Client: The target is the Holliday junction branch migration complex subunit RuvA, from Bacteria. Its sequence: MIAFLEGTVQNKPEKALIINVGGMGYLVQVPEIVWTETEIGEAISLYIHTHVREDDLSLFGFPTLSDLTFFKQLISVSGIGPKTGLEFFNTNTSIIKGAILSSDIAILSRTPGIGKKTAERMILELRSKIDPNEVEQRTHGHITENIDEDAMDALMSLGYSRGQVYRVLAKAGEAFENTEDCIKYFLQNV
The starting minibinder, 65 residues long: SFSMIKIMKILIKVLLEVMKEVKKKMKKSKDNSKKYSELKKQYERLKHQLKFTKKKLKRRLKEQQ

Predicted complex (target, then binder):
Amino acid sequence: MIAFLEGTVQNKPEKALIINVGGMGYLVQVPEIVWTETEIGEAISLYIHTHVREDDLSLFGFPTLSDLTFFKQLISVSGIGPKTGLEFFNTNTSIIKGAILSSDIAILSRTPGIGKKTAERMILELRSKIDPNEVEQRTHGHITENIDEDAMDALMSLGYSRGQVYRVLAKAGEAFENTEDCIKYFLQNV
Amino acid sequence: SFSMIKIMKILIKVLLEVMKEVKKKMKKSKDNSKKYSELKKQYERLKHQLKFTKKKLKRRLKEQQ
């Protein structure tokens, strides 16, 4: 099995990267956000799930071991294959983990290919495996403890102070689904 | 955690989106000089931030070479 790859992005076919590792090209399927934010010629390191079937060998790649671990947990649930498992990474995974801990079927069912029965199986099978410390908490009126640090870095690069960012984002009263939405809210309300 | 280059690319995308929305609001408020002036200030701030971020991204890409 292949567990990790480090190399250079050779090409970007649809939903995948071809990673050149010492002259060997590996076709690695990745989450859409990873694909969108990776450039040809970029050095990249990915943790790999090797998926083997009778007539298929596929590689699925993630930037962190934590993401890979969560992906393996997701696809262990009956009704969740690897391609469906990737769809969960188009949302901040802490939101998905929070939904599992809180039994929020509606949030889990937003993912394409996930119906009520599969969401119920996710909750039943994965709740005990989710570390509550990996979940960002939502509180009414104030969410300053769980600010997206990539969004914070972006906004501080524009000259805003950390305190100013906290004060504006606290007005939202809810967590943002991704870095882009967080930055967009700030710029609209500063 | 994203690299600074990836962060700057995201920021440029979002700045362009917000600027487009503000420009739409400016067109709809031309008859309200106070509202228009406030939106114009916001638009000019976003424009400066976009120019600044593009300059920083260009510099960092050169440093990788």
Where does the binder sit?

Consultant: It sits mainly on target helix residues D150, D153, A154, S157, L158, T179, E180, I183, K184, L187 and Q188, plus loop residues Y160 and V190. The site mixes a nonpolar strip with charged residues. Binder helix 1 supplies I7, I10, L11, V14, L15 and V18 for packing, while K13 pairs with target E180 and E21 with target K184. The binder's N-terminal loop meets D150, and helix 2 adds L46 and Q49. Structures and outcomes alike are computed, by scoring modelled interfaces, and nothing here is measured.

Client: With that start as the reference, the first candidate carries E17D, L46A and Q49R. How does it fare?

Consultant: It is predicted to weaken binding greatly, so the reference stays. In the reference, L46 packs against target L187, and Q49 packs on L158 and hydrogen-bonds to Y160; E17 only grazes K184. The model finds no dependable placement for the new trio, so its contacts can't be read. One plausible factor is that alanine offers L187 much less nonpolar surface than leucine, but the three replacements aren't separated.

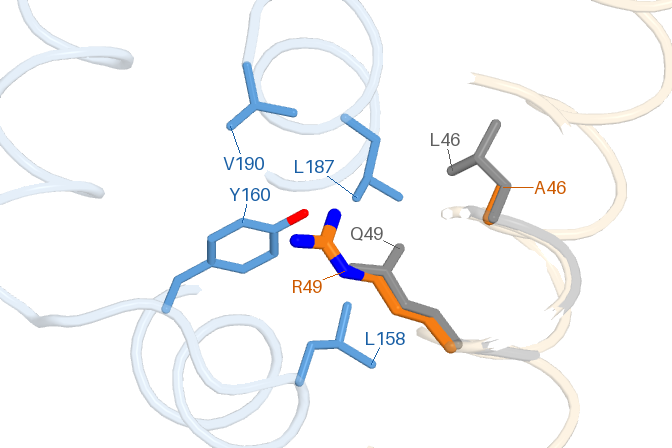
Close-up of Q49R and L46A near target residues L158, Y160, L187 and V190, with old side chains gray, new ones orange and the target's residues blue. Dashes in these pictures mark polar contacts in a single prediction; the discussion ignores those that don't recur across predictions.

Client: Next, K6R, V18I and Q49M, all on the helices. Better or worse?

Consultant: This candidate ranks lower, and the reference is unchanged. R6 gains a salt bridge with target D150, where K6 had no steady contact. I18 keeps V18's packing on K184, L187 and Q188. M49 gives up the hydrogen bond to Y160 but packs on L158, Y160 and L187. Elsewhere, F2 loses its contacts with D150, and L46 its packing on L187. Those losses may outweigh the new salt bridge, though no single replacement can be blamed.

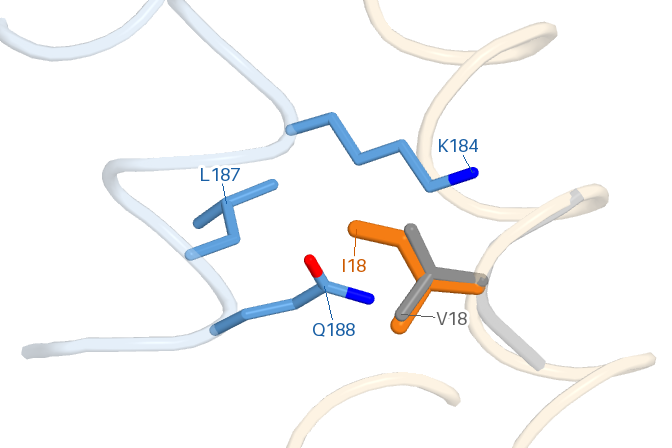
Close-up of V18I beside target residues K184, L187 and Q188.

Client: Now Q42K, Q49E and K56N, all on helix 2. What is the effect?

Consultant: It is a stronger predicted binder, and all three replacements carry forward into the new reference. Q42 merely brushed L187 and Q188; K42's side chain hydrogen-bonds to the backbone of both and packs on Q188. E49 keeps the hydrogen bond to Y160 and the packing on L158, and now packs on Y160 too. K56 had only a slight touch on S157, and N56 has no steady contact. The binder also shifts, and E17 forms a salt bridge with K184. The added polar contacts may help, but credit can't be divided among the three.

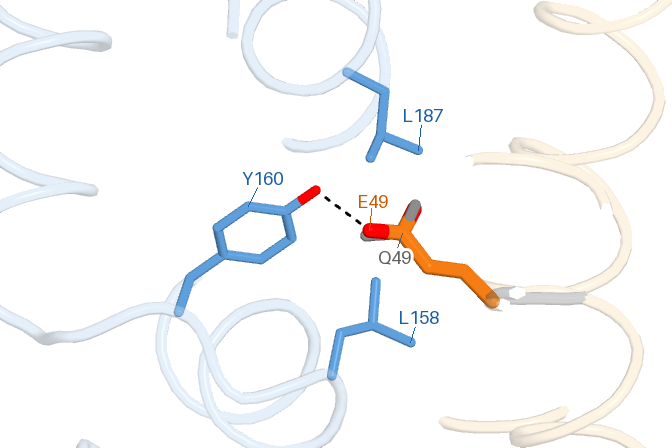
Close-up of Q49E with target residues L158, Y160 and L187.

Client: From that reference, F2Q, I7H and E49F change the loop, helix 1 and helix 2. What happens?

Consultant: The candidate is expected to be a much weaker binder, so none of it is kept. F2 made a backbone hydrogen bond to D150 and packed on it; Q2 has no steady contact. H7 does well on paper, packing on D150, D153 and A154 and hydrogen-bonding to D150, where I7 packed on D150 and A154. F49 still packs on L158 and Y160 but drops the hydrogen bond, and E17 loses its salt bridge with K184. The drop may reflect those lost polar contacts, yet its size isn't fully explained by the contacts.

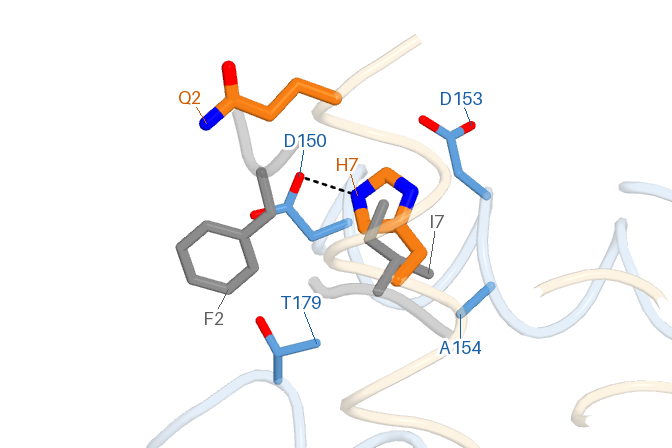
Close-up of I7H and F2Q with target residues D150, D153, A154 and T179.

Client: What about S3L, L11Y and E49H?

Consultant: Binding is predicted to diminish sharply, and the reference holds. L11 sits mid-interface on helix 1, packing on target A154 and L158, while E49 serves Y160 and L158. S3, in the loop, has no steady contact to lose. The modelled complex is too uncertain to assign new contacts. Tyrosine is bulkier than leucine and carries a polar hydroxyl, so it may suit the small nonpolar spot poorly, but E49H could matter as well.

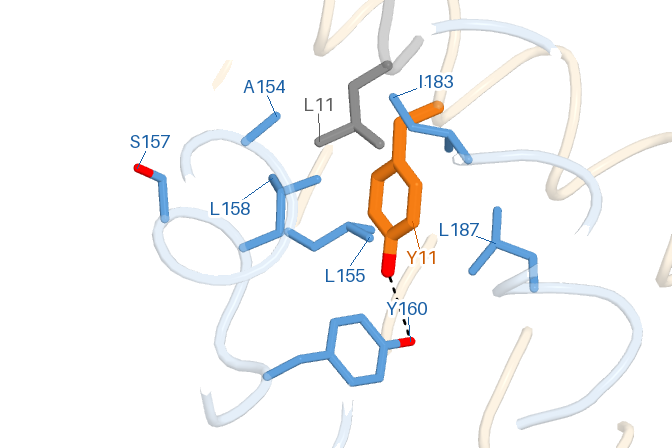
Close-up of L11Y among target residues A154, L155, S157, L158, Y160, I183 and L187.

Client: M4K, I7V and E17D are gentler in size. Do they pay off?

Consultant: No, this is a poorer predicted binder, and the reference stands. V7 retains I7's packing on D150 and A154, and residue 4 has no steady contact either way. D17, however, loses E17's salt bridge with K184 and lies near E180, which has the same charge. The binder shifts, and F2 loses its contacts with D150. Aspartate's shorter side chain may explain the missing salt bridge, but the shift and the other replacements cloud the cause.

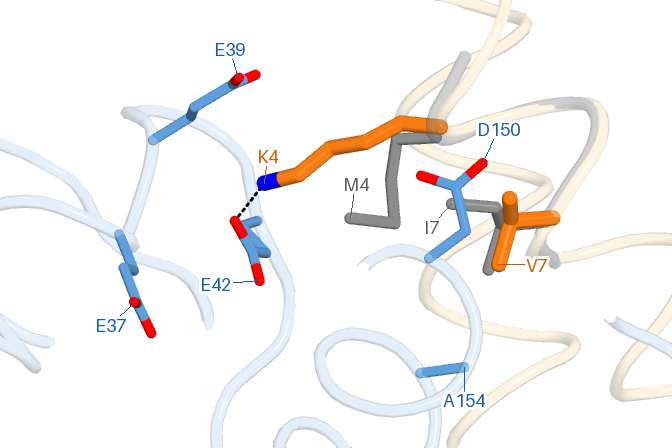
Close-up of I7V and M4K with target residues E37, E39, E42, D150 and A154.

Client: Then F2W, M4Q and L11M. Does a larger aromatic in the loop help?

Consultant: The candidate ranks lower, so the reference is retained. W2 has no steady contact, whereas F2 held D150 through its backbone and by packing. M11 keeps L11's packing on A154 and L158 and adds I183, while position 4 remains uninvolved. As the binder shifts, I7 loses A154, and K42 trades its packing on Q188 for a side-chain hydrogen bond to the backbone of V190. Losing the D150 anchor is a plausible reason, though not an isolated one.

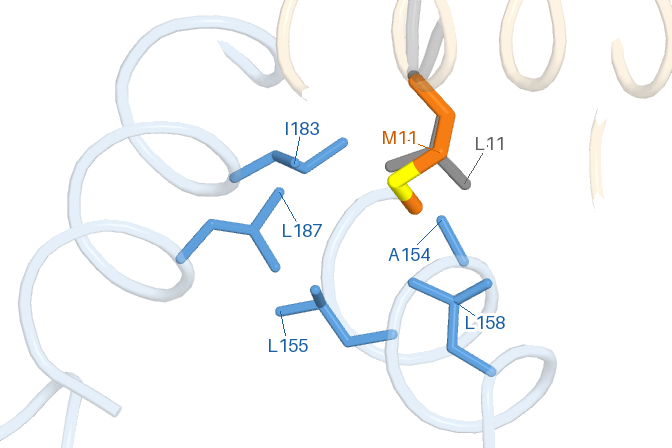
Close-up of L11M with target residues A154, L155, L158, I183 and L187.

Client: Consider M4F, L11R and E21M, all on helix 1.

Consultant: They are predicted to weaken binding by a wide margin, and the reference remains. L11 packs on A154 and L158, and E21 forms a salt bridge with K184 and a hydrogen bond to Q188. No reliable arrangement emerges for the new side chains. Arginine places charge where leucine met nonpolar surface, and methionine can't form E21's salt bridge; either could contribute.

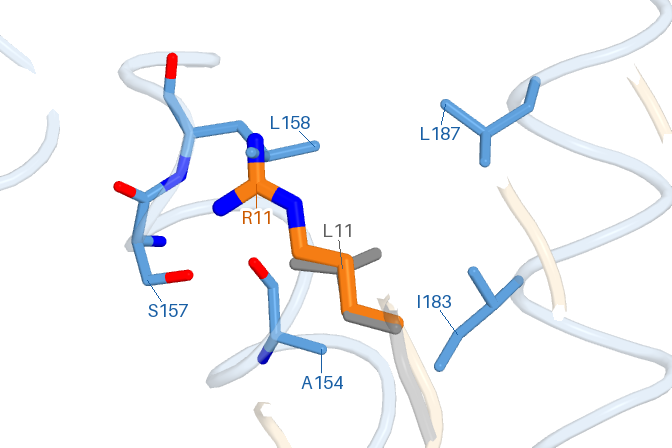
Close-up of L11R with target residues A154, S157, L158, I183 and L187.

Client: I7H, L11Y and L15K alter three packing positions on one helix. How do they rank?

Consultant: Far lower than the reference, which is kept. I7 packs on D150 and A154, L11 on A154 and L158, and L15 on L187. The replacements leave the modelled interface unsettled. Together they trade three nonpolar side chains for more polar ones, which probably costs packing, but the share due to each is unknown.

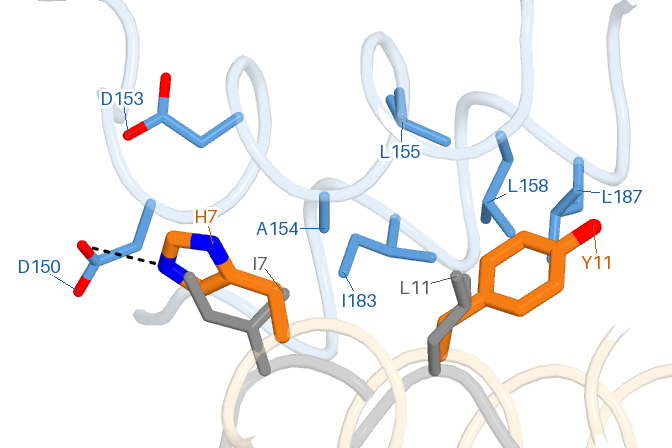
Close-up of L11Y and I7H with target residues D150, D153, A154, L155, L158, I183 and L187.

Client: F2R, K6Q and K58R come next. What does arginine do in the loop?

Consultant: The candidate is predicted to boost binding, and all three replacements join the new reference. R2 keeps F2's backbone hydrogen bond to D150 and its packing there, then adds a salt bridge with D150 and a hydrogen bond to T179. Neither residue 6 nor residue 58 has a steady contact before or after. R45 gains a side-chain hydrogen bond to the backbone of L187, while K42 loses its own to L187 and E17 loses its salt bridge with K184. Opposite charges at R2 and D150 offer a likely reason, though the replacements were not tested apart.

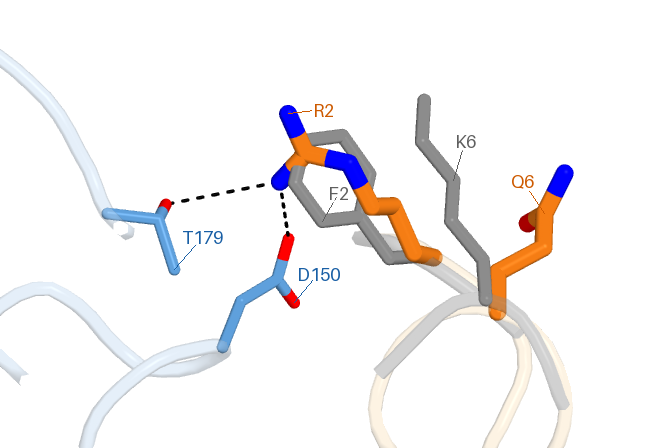
Close-up of F2R and K6Q with target residues D150 and T179.

Client: Against this new reference, what do M8L, V22T and T53A do?

Consultant: Predicted binding is essentially unchanged, and the reference stays as it was. M8 has no steady contact, and L8 only grazes S157. Residue 22 makes none in either form, and residue 53 lightly touches L158 both ways. With so little contact altered, a level result is unsurprising.

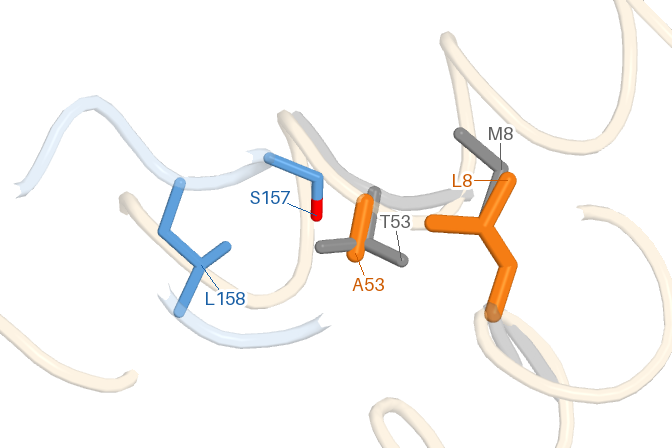
Close-up of T53A and M8L with target residues S157 and L158.

Client: R2K, L11D and L15T?

Consultant: This is a far poorer predicted binder, so the reference is unchanged. K2 keeps the salt bridge and packing with D150 but loses R2's backbone hydrogen bond and its link to T179. D11 still packs on A154 and L158 and hydrogen-bonds to S157. T15 only grazes L158 and L187, where L15 packed on L187. The binder shifts, and L46 and E49 lose packing on L187 and L158. Placing a charge at 11 and a smaller, more polar side chain at 15 may both hurt the nonpolar contact.

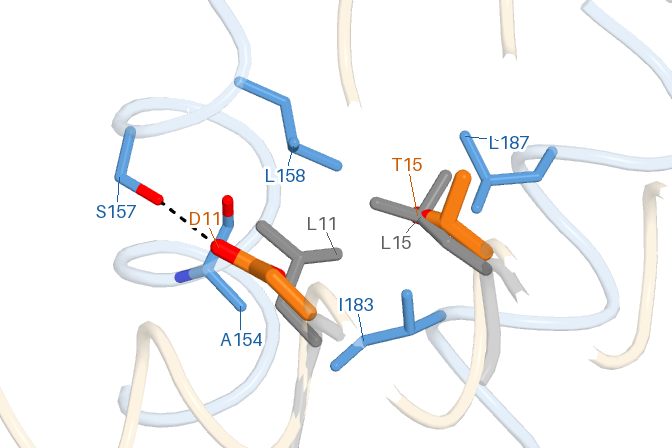
Close-up of L11D and L15T with target residues A154, S157, L158, I183 and L187.

Client: R2Y, L15Y and F52Y put tyrosine at three positions. What follows?

Consultant: They are expected to make a much weaker binder, and the reference is kept. R2 anchors D150 and T179, L15 packs on L187, and F52 only skims S157. The new contacts can't be trusted. Tyrosine lacks the positive charge that R2 offers D150, which may contribute, as may the added bulk at 15.

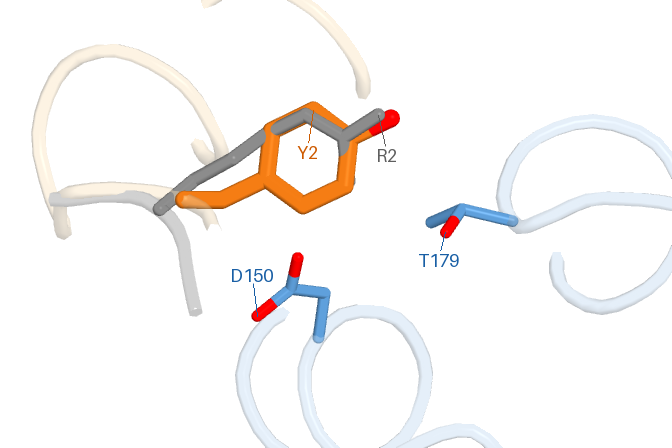
Close-up of R2Y with target residues D150 and T179.

Client: And L11K, R45W and L46E?

Consultant: Predicted binding falls heavily, leaving the reference in place. L11 packs on A154 and L158, L46 packs on L187, and R45's side chain hydrogen-bonds to the backbone of L187. The model gives no clear picture of what replaces them. K11 and E46 both bring charge to places where leucine packs, a plausible penalty, while R45W is a further unknown.

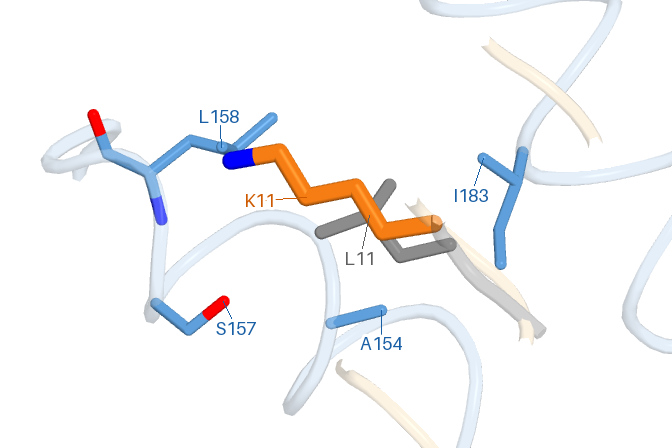
Close-up of L11K with target residues A154, S157, L158 and I183.

Client: Finally, E21D, R45N and E49S trim three polar side chains. Where does that land?

Consultant: Roughly level with the reference, which is not replaced. D21 keeps the salt bridge with K184 but not the hydrogen bond to Q188. N45 swaps R45's bond to the L187 backbone for hydrogen bonds to R110 and Y160. S49 loses E49's contacts with Y160, keeps L158 and hydrogen-bonds to R110. K42 regains its hydrogen bond to the L187 backbone, and H48 packs on D104 and I107. Gains and losses may roughly cancel.

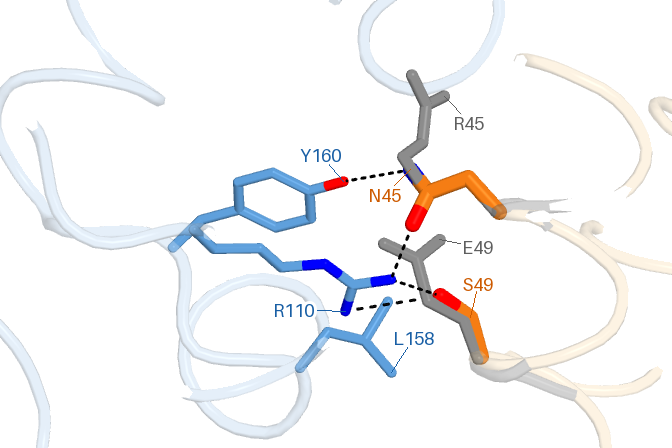
Close-up of E49S and R45N with target residues R110, L158 and Y160.

Client: Which design ranks highest overall, then?

Consultant: The reference carrying Q42K, Q49E, K56N, F2R, K6Q and K58R. It is predicted to bind far more strongly than the start, with a confidently modelled interface.
Final sequence: SRSMIQIMKILIKVLLEVMKEVKKKMKKSKDNSKKYSELKKKYERLKHELKFTKKNLRRRLKEQQ

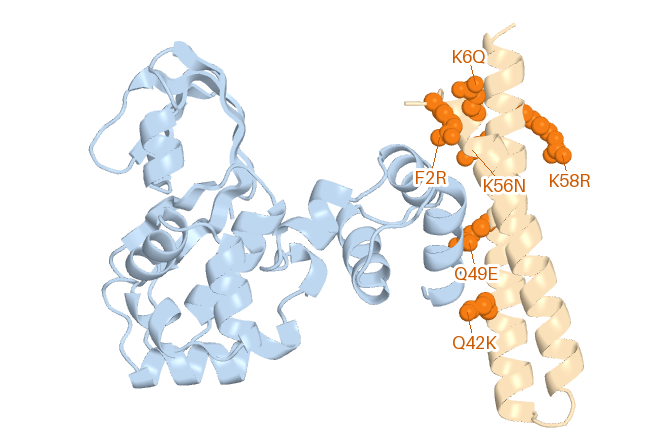
The whole final complex, with the target pale blue, the binder pale orange and the side chains that differ from the start shown as orange spheres.

Client: What does this target want from a binder?

Consultant: The predictions favor a nonpolar stripe on helix 1, with charged and polar contacts around it. Leucine at 11 looks best kept: tyrosine, methionine, arginine, aspartate and lysine there all came in lower-ranked candidates, though never alone. Leucine at 15 and 46 follows the same pattern, so charge, polarity or a change of size is a risk at each. I7, I10, V14 and V18 complete the stripe; valine at 7 and isoleucine at 18 preserved local packing but came in weaker candidates.

At 2, arginine is favored for reaching D150 and T179; glutamine, tryptophan, lysine and tyrosine all appeared in weaker sets. K13 faces E180, and an acidic residue at 21 suits K184, with aspartate apparently tolerated. On helix 2, K42 and R45 reach the target's backbone near its L187 and Q188, while E49 meets Y160. Positions 45 and 49 seem to have some freedom, since asparagine and serine together held level. The E17 salt bridge looks dispensable, as the best design lacks it. Every replacement was tested in company, so these are leanings, not proven rules.